# Side-chain edits in a nanobody modelled against a PadR-family protein

The target is a bacterial protein containing the N-terminal domain of the PadR transcription regulators. The modelled site is a largely helical, alanine-rich surface bordered by loops.

Target sequence: MTRTRRPSPQTTTVLHALAAQPATWRYGYGLGLEVGLRAGTLYPILMRLCDRGLLEAVWEDGPPPGRPPRHLYRLTGDGLQLAAATPATAPAEAAPAPARRARLRGAW

Starting nanobody sequence: QVQLQESGGGLVQPGGSLRLSCAASGFTFSSSAMYWVRQAPEKGLEWVSTISPDGSITYYKDSVKGRFTVSRDNAKNTLYLQMNSLKPEDAAQYYCATVPLNPLLFLYRGQGTQVTVSS

Here is the predicted structure of the unmutated complex.
């Protein structure tokens, strides 16, 4: 399918959250809290971005004893390209987004 | 209000050099990753380079690697792009951009500065 279609608003928010700290490897859970997406929405987005070569995933190094390692995520160069090429809403009427409240819900 | 103002564009011959600047205000510059992007006529935005908040980690699109150098001066809230060995395909409107850390998840960019490469 064409790669010229704009990302969904949810995917755009994920891209920009990763682009805000491009050198930092991010856990999916923490990213989900930041962007306000539940795992059932977030992980399909992350998986599709990985499949397209826009995001890379690695296993965390040295998890605490008794906890399995989790994936860490970071944008690739192609991912940085998409994040930078996806227009943000003009800031004139969209002042900086309100702070997102971090909320833990259920099974996280 | 996030404000970004690019400068330093101009007309150069192939093989020439330019240094772009981006003056930033309205956010904590030293805590924000910064981006250079460009747009040629009838083309989409193209990512060029990224620099970490403290300047210690830099990223470049493959086609500019070795020719362009991104840097920042956090005391002056200024981002730079040194462009050497310029080619006709580098001609574009150049923008600096950022996604400020929480609560801001929008990508902001300035109005741009024009780089023209011609014989």
């Amino acid at each position: 399918m064409t790669r010229t279609r704009r990302p969904s608003p949810q995917t755009t928010t994920v891209l920009h959250a990763l682009a805000a700290q491009p050198a930092t490897w991010r856990y999916g859970y923490g990213l989900g809290l930041e962007v306000g997406l539940r795992a059932g929405t977030l992980y399909p987005i992350l998986m599709r971005l990985c499949d397209r070569g826009l995001l890379e995933a690695v296993w965390e190094d040295g998890p605490p004893p008794g906890r399995p390692p989790r994936h860490l995520y970071r944008l690739t160069g192609d991912g940085l390209q998409l994040a930078a090429a996806t227009p943000a809403t003009a800031p004139a009427e969209a002042a900086p987004a309100p702070a997102r409240r971090a909320r833990l819900r259920g099974a996280w | 209000q996030v404000q970004l103002q690019e400068s330093g564009g101009g007309l150069v011959q192939p093989g020439g050099s330019l240094r772009l600047s981006c003056a930033a205000s309205g956010f904590t510059f030293s805590s924000s990753a910064m981006y250079w992007v460009r747009q040629a006529p009838e083309k989409g935005l193209e990512w060029v380079s990224t620099i970490s908040p403290d300047g210690s980690i830099t990223y470049y699109k493959d086609s500019v690697k070795g020719r362009f150098t991104v840097s920042r001066d956090n005391a002056k809230n200024t981002l730079y792009l040194q462009m050497n060995s310029l080619k006709p395909e580098d001609a574009a409107q150049y923008y600096c951009a950022t996604v400020p850390l929480n609560p801001l998840l929008f990508l902001y960019r300035g109005q741009g500065t024009q780089v023209t490469v011609s014989s």

Every structure and effect described here is a prediction, and none rests on a binding measurement. Residues are numbered sequentially along each chain, without an antibody scheme. Each mutant is made from and compared with the current lead, initially the starting nanobody.

## Histidine in place of Tyr59

Tyr59, in the binder's CDR2 loop, rests against target Ala23. Histidine here is predicted to impair binding. No reliable pose emerges, so the smaller, more polar ring is only a possible cause.

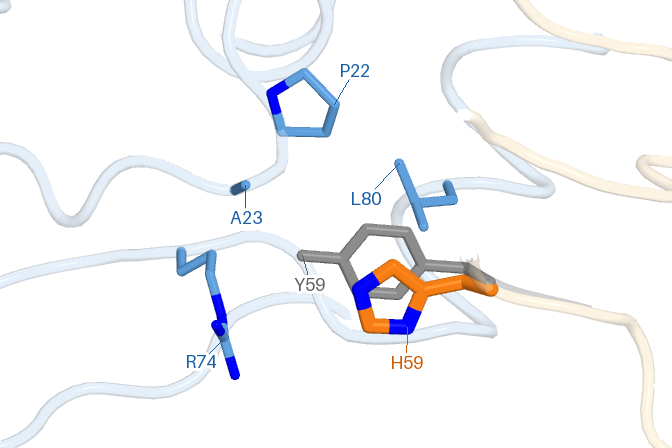
Histidine (orange) in place of Tyr59 (gray), laid onto the earlier pose, with target Pro22, Ala23 and Leu80 (blue). Each close-up shows one of several predicted models, with close polar atoms joined by dashes; some don't hold up in repeat predictions, and the text doesn't count them.

## Histidine in place of Tyr35

Tyr35 in CDR1 hydrogen-bonds to the backbone of target Ala19 and packs against Ala19 and Leu80. The histidine mutant is far inferior by the score. Its placement is uncertain, but histidine may be too short to make the same bond.

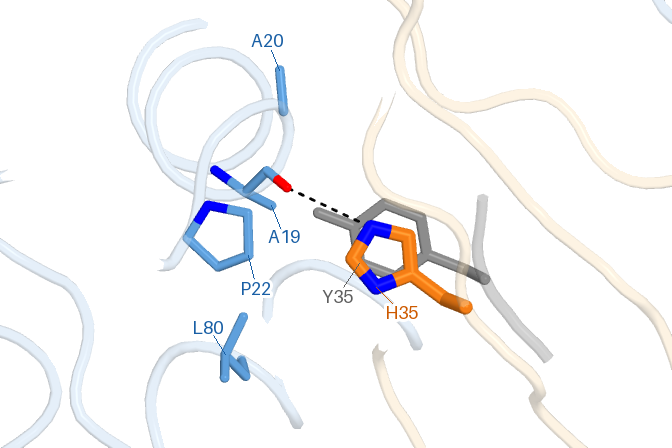
Histidine in place of Tyr35, with target Ala19 and Leu80.

## Serine in place of Phe106

Phe106 in CDR3 lies against target Ala88. Serine is predicted to improve binding, and this mutant becomes the current lead. Ser106 only grazes target His16 and Ala88, while binder Trp47 loses target Gly77. These contacts do not explain the gain, though they suggest the aromatic ring is dispensable.

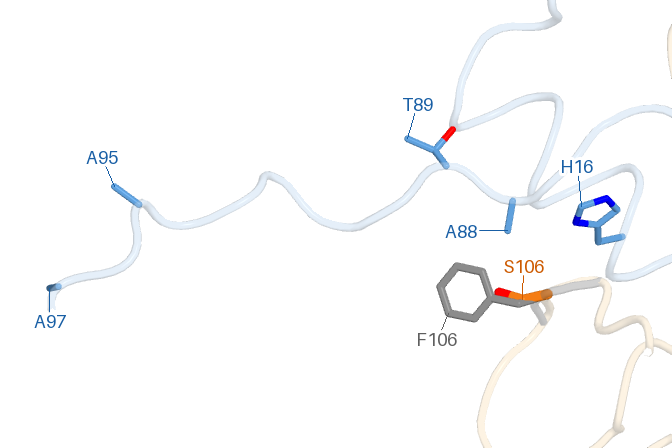
Serine in place of Phe106, with target His16 and Ala88.

## Histidine in place of Leu101

Leu101 in CDR3 contacts target Gln21. With histidine, the nanobody is expected to be a much weaker binder. No dependable pose is found; a polar ring may be a poor substitute for leucine's nonpolar packing.

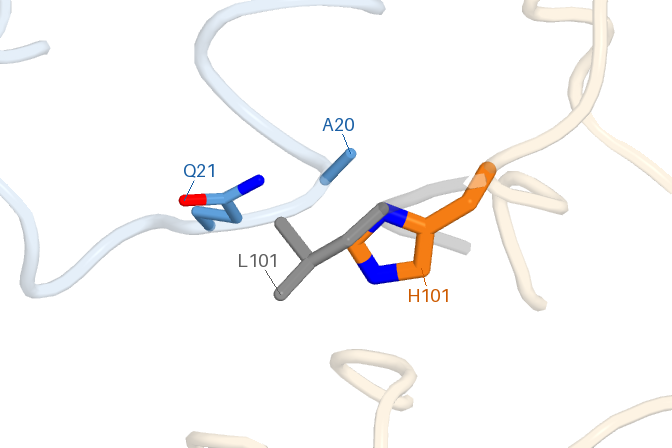
Histidine in place of Leu101, with target Ala20 and Gln21.

## Leucine in place of Tyr59

In the current lead, Tyr59 sits against target Leu80. The leucine mutant is inferior by the score. Leu59 scarcely reaches that residue, although binder Trp47 and Leu101 gain target Gly77 and Ala20, respectively. Both replacements of Tyr59 suggest that its reach matters.

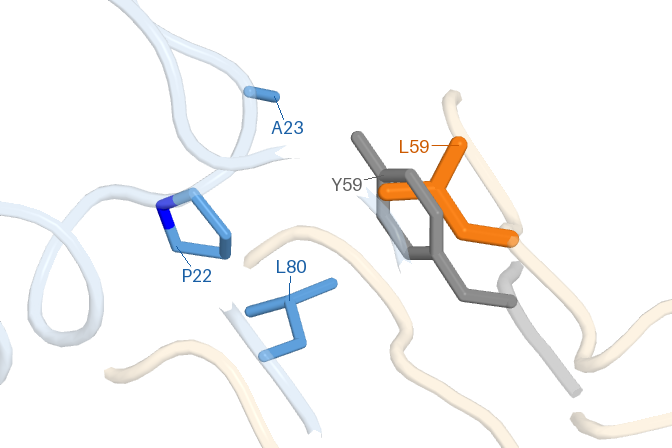
Leucine in place of Tyr59, with target Pro22, Ala23 and Leu80.

## Serine in place of Ala33

Ala33 in CDR1 meets target Pro22. Serine is predicted to impair binding severely. The complex cannot be modelled with confidence, perhaps because a hydroxyl is costly to bury against the nonpolar proline ring.

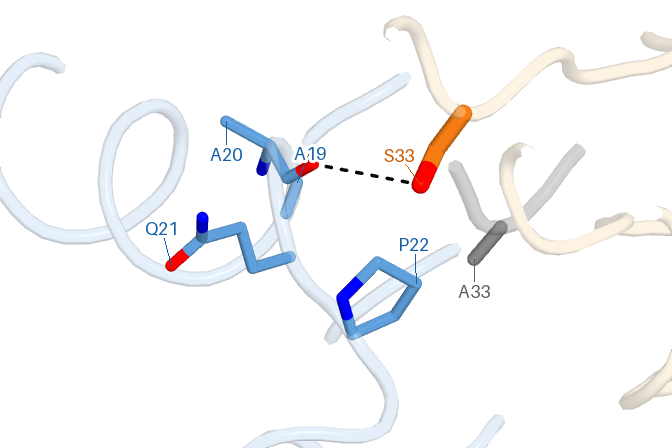
Serine in place of Ala33, with target Ala19 through Pro22.

## Tryptophan in place of Tyr35

Tyr35 supplies a hydrogen bond to target Ala19 and also contacts Leu80. Tryptophan is expected to give a weaker binder. It packs against target Ala19, Leu80 and Ala84, but the bond is gone. The pose moves, regaining target Gly77 while giving up contacts with Ala17, Glu34 and Ala85. A larger ring apparently cannot make up for the hydroxyl.

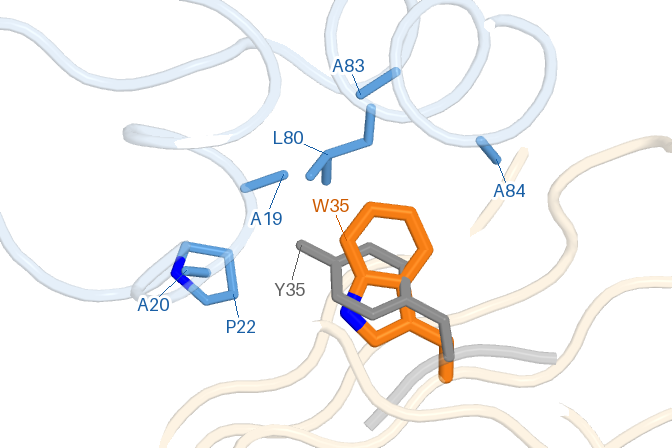
Tryptophan in place of Tyr35, with target Ala19, Leu80 and Ala84.

## Serine in place of Ala33, aspartate in place of Leu105

Ala33 touches target Pro22, and Leu105 in CDR3 touches target Ala17 and Glu34. By the score, this mutant is far inferior, and it lacks a trustworthy pose. Aspartate might repel target Glu34, but Ser33 alone already causes a large drop.

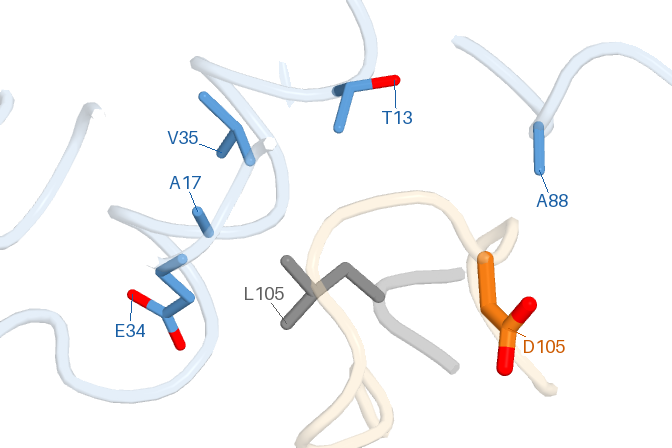
Aspartate in place of Leu105, laid onto the earlier pose, with target Ala17 and Glu34.

## Isoleucine in place of Ala33, tyrosine in place of Val99, tryptophan in place of Leu107

Ala33 contacts target Pro22. In CDR3, Val99 meets target His16 and Ala20, and Leu107 meets target His16 and Ala84. Together the edits are predicted to impair binding greatly. The pose is unresolved; three larger side chains may overcrowd the interface, though none can be singled out.

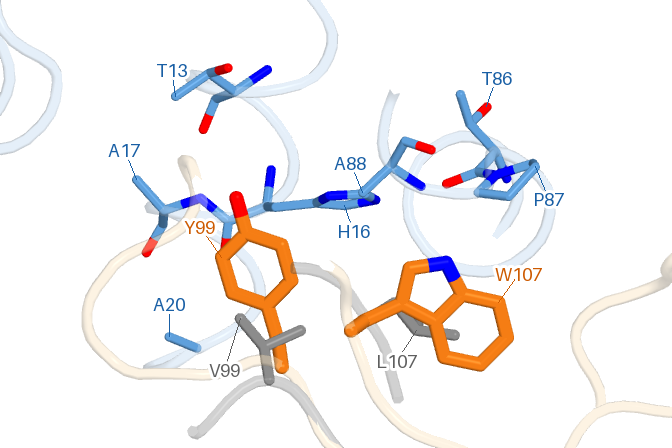
Tryptophan in place of Leu107 and tyrosine in place of Val99, laid onto the earlier pose, with target His16 and Ala20.

## Threonine in place of Ser52

Ser52 in CDR2 has no consistent contact with the target. The threonine mutant is superior by the score and becomes the current lead. Thr52 brushes target Ala23, while binder Thr50 loses target Pro22, leaving the gain without a clear structural explanation.

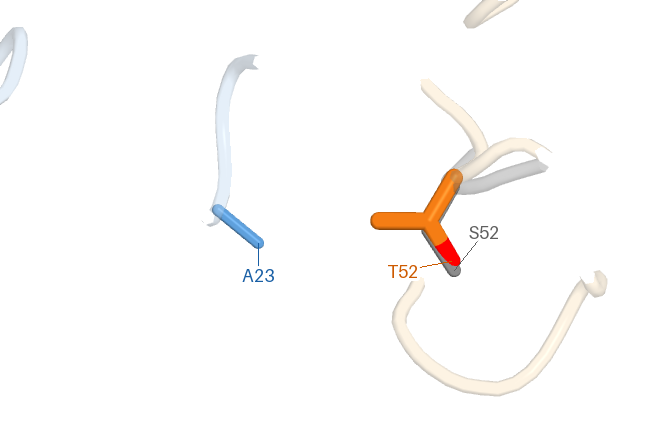
Threonine in place of Ser52, with target Ala23.

## Serine in place of Thr52, glutamate in place of Ile57, leucine in place of Ser106

Thr52 and Ile57 in CDR2 lightly touch target Ala23, and Ser106 skims target His16 and Ala88. A weaker binder is expected from this combination. In an altered pose, Ser52 still brushes target Ala23, Glu57 packs against it, and Leu106 reaches target Ala90. Undoing the favorable threonine edit may contribute to the loss.

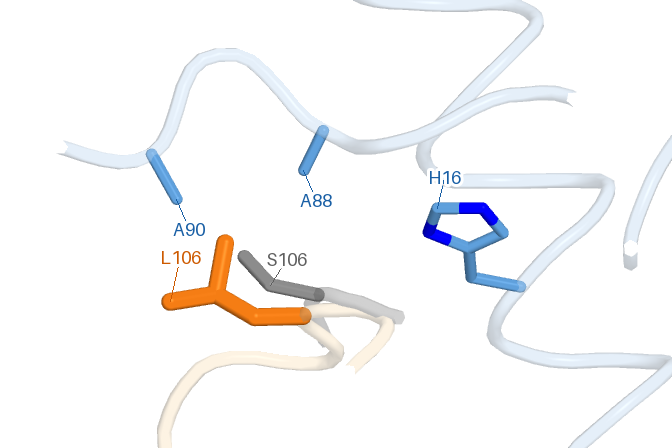
Leucine in place of Ser106, with the old binder laid onto the new pose beside target His16, Ala88 and Ala90.

## Tryptophan in place of Ala33, tyrosine in place of Leu107

Ala33 faces target Pro22, while Leu107 contacts target His16 and Ala84. The mutant is far inferior by the score and cannot be placed reliably. Tryptophan plausibly overfills the space of an alanine, but the two edits are not separated.

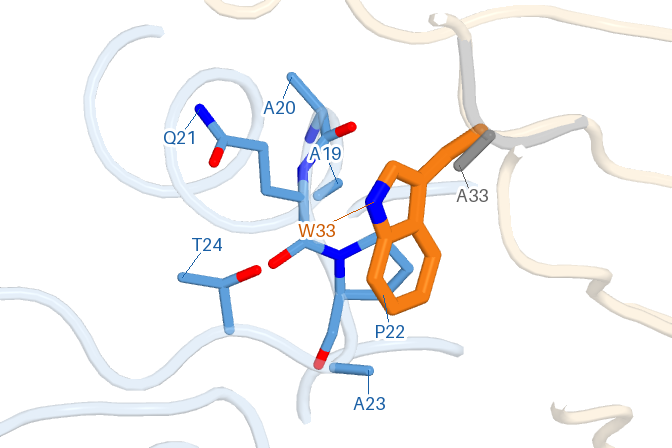
Tryptophan in place of Ala33, laid onto the earlier pose, with target Ala19 through Thr24.

## Leucine in place of Tyr35

Tyr35 now contacts target Ala84 as well as Ala19 and Leu80, and keeps its hydrogen bond. Leucine is predicted to impair binding sharply. No convincing pose results, probably because leucine offers neither the hydroxyl nor the broad ring.

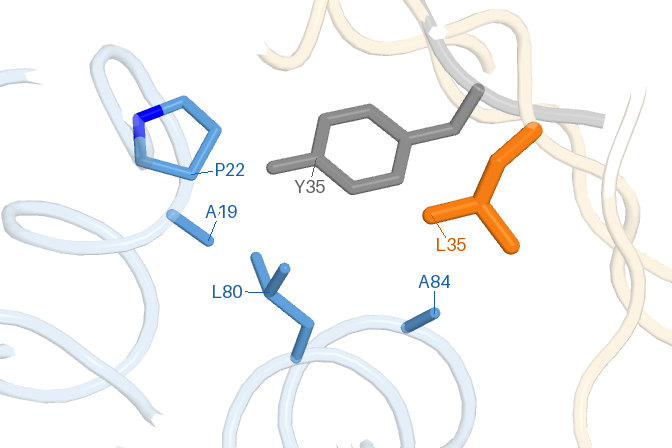
Leucine in place of Tyr35, with target Ala19, Leu80 and Ala84.

## Arginine in place of Pro103, proline in place of Leu105, phenylalanine in place of Leu107

Within CDR3, Pro103 has no regular target partner, Leu105 touches target Ala17 and Glu34, and Leu107 touches target His16 and Ala84. This mutant is expected to be a stronger binder and becomes the current lead.

The pose adjusts, and both contacting positions keep their partners. Pro105 adds target Thr13 and His16, and Phe107 adds target Ala19 and Ala83. Arg103 makes no lasting contact, and binder Val99 loses target His16. A flat ring may suit the shallow patch of alanines, and proline may stiffen the loop, but the credit belongs to the set.

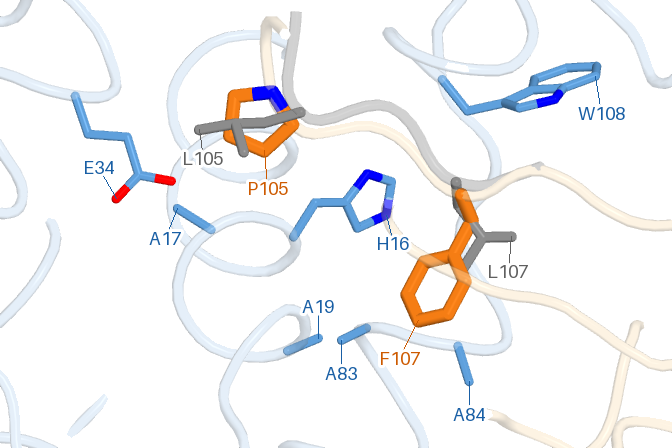
Phenylalanine in place of Leu107 and proline in place of Leu105, with the old binder laid onto the new pose beside target His16, Ala17, Ala19 and Ala83.

## Proline in place of Leu101, glycine in place of Pro105, threonine in place of Ser106

Leu101 grazes target Ala20 and Gln21, and Ser106 grazes target His16 and Ala88. Pro105 packs against target Thr13, His16, Ala17 and Glu34. The mutant is inferior by the score. In a changed pose, Pro101 has no stable contact and Gly105 and Thr106 only faint ones, although binder Leu104 gains target Glu34. Thinner CDR3 packing is a likely cause.

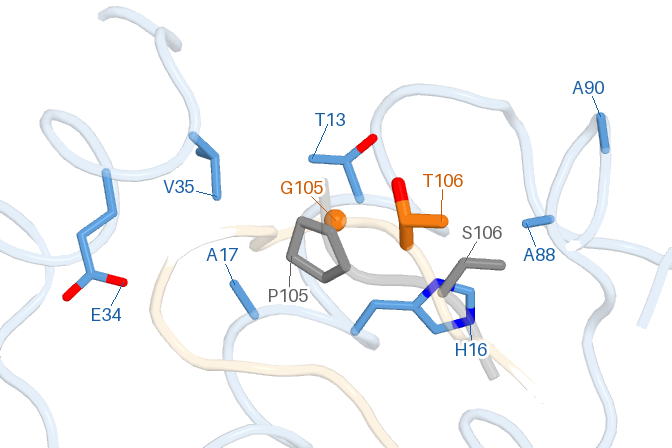
Glycine in place of Pro105 and threonine in place of Ser106, with target Thr13, His16 and Ala90.

## Threonine in place of Tyr35, tryptophan in place of Tyr108

Tyr35 bonds to target Ala19 and contacts Leu80 and Ala84, whereas Tyr108 in CDR3 has no steady partner. A much weaker binder is expected. The pose is uncertain, but the single edits of Tyr35 make its removal the likelier cause.

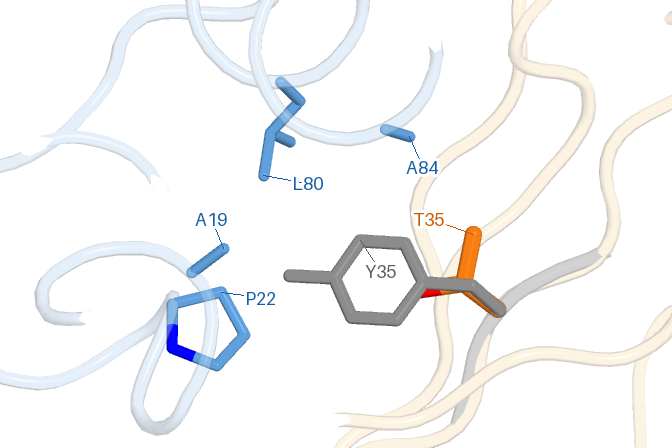
Threonine in place of Tyr35, laid onto the earlier pose, with target Ala19, Leu80 and Ala84.

## Leucine in place of Val99

Val99 rests on target Ala20. Leucine is predicted to impair binding greatly. Leu99 reaches target His16, Ala19 and Ala20, yet the binder shifts, Pro105 loses target Ala17 and Phe107 loses target Ala19. The longer side chain seems to gain contacts at its neighbors' expense.

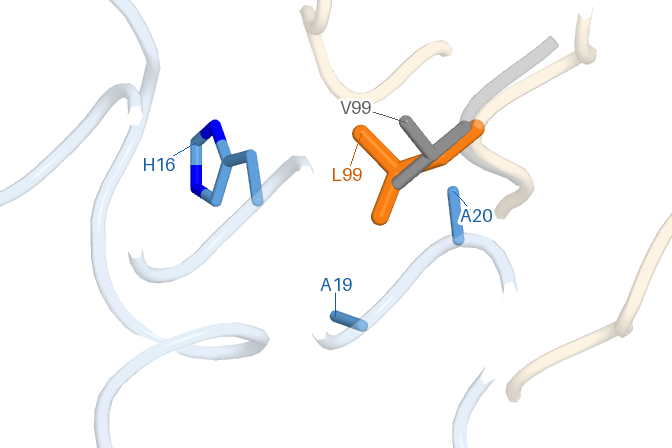
Leucine in place of Val99, with target His16, Ala19 and Ala20.

## Leucine in place of Val99, valine in place of Ser106 and Tyr108

Val99 contacts target Ala20, Ser106 skims target His16 and Ala88, and Tyr108 has no consistent contact. This mutant is inferior by the score. Leu99 again spans target His16, Ala19 and Ala20 in a displaced pose, with Phe107 losing target Ala19 and Pro105 losing target Thr13. Val106 meets target Ala88, while Val108 remains unengaged. The drop is smaller than with Leu99 alone, so one or both valines may partly compensate.

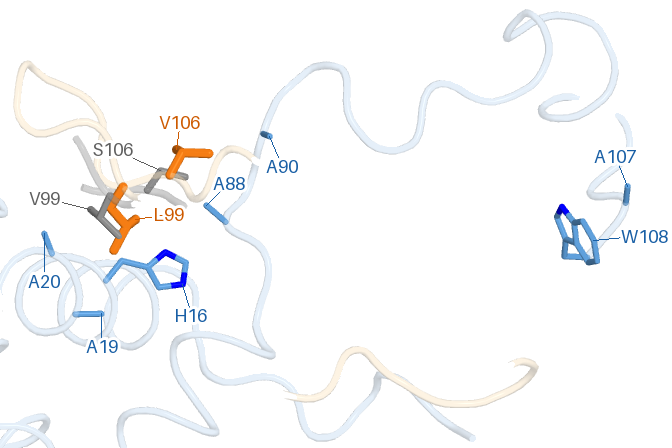
Leucine in place of Val99 and valine in place of Ser106, with target His16, Ala19, Ala20 and Ala88.

## Isoleucine in place of Pro100, proline in place of Arg103

Neither Pro100 nor Arg103 of the binder's CDR3 touches the target consistently. The pair of edits is predicted to improve binding and is carried forward. The new residues also lack steady contacts, but the pose changes and binder Leu104 gains target Val35. Moving a proline along the loop may reshape it, an indirect effect that cannot be assigned to either edit.

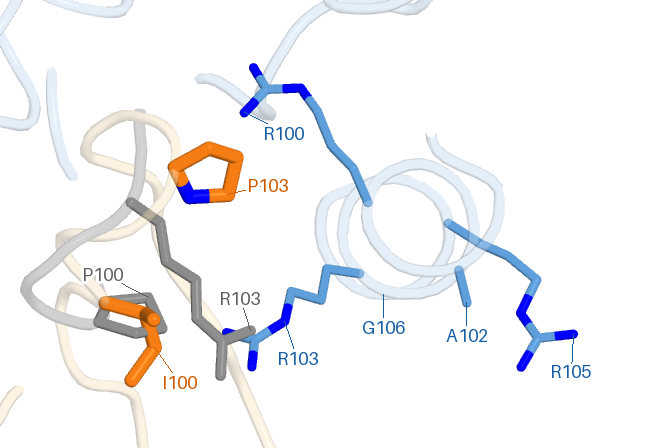
Isoleucine in place of binder Pro100 and proline in place of binder Arg103, with the target's own Arg100, Ala102 and Arg103.

## The resulting design and what the target favors

The best design overall carries Thr52, Ile100, Pro105, Ser106 and Phe107, with position 103 back to its starting proline. It is far superior to the start by the score, and its interface is modelled with confidence.

Final sequence: QVQLQESGGGLVQPGGSLRLSCAASGFTFSSSAMYWVRQAPEKGLEWVSTITPDGSITYYKDSVKGRFTVSRDNAKNTLYLQMNSLKPEDAAQYYCATVILNPLPSFYRGQGTQVTVSS

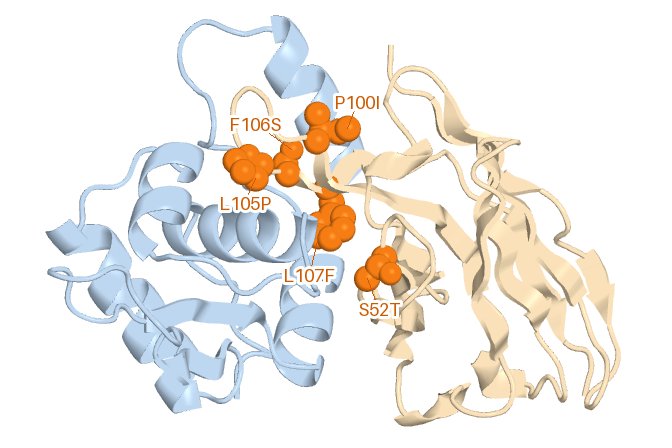
The final complex, with the target pale blue, the binder pale orange and side chains that differ from the start as orange spheres.

The predictions favor a close-fitting, mostly nonpolar binder surface built around Tyr35, which hydrogen-bonds to the backbone of target Ala19 and covers Leu80 and Ala84. Binder framework residues Val37, Leu45 and Trp47 line the target helix from Leu80 to Ala85, and Trp47 adds a backbone hydrogen bond to target Gln81. Tyrosine is preferred at binder position 59, beside target Leu80.

Small nonpolar side chains suit the apparently tight spots: Ala33 against target Pro22, and Val99 against target Ala19 and Ala20. Elsewhere in CDR3, the predictions favor Pro105 and Phe107 together around target His16, with Leu104 against target Thr13 and Val35, leucine kept at 101 and serine at 106. Thr52 and the pairing of Ile100 with Pro103 are favored for less clear reasons.

The predictions argue against replacing Tyr35, adding polarity at binder positions 33 or 101, and enlarging position 99 or, less certainly, 33. Extra contacts from one side chain appear to be a poor trade when they disturb the packing around it.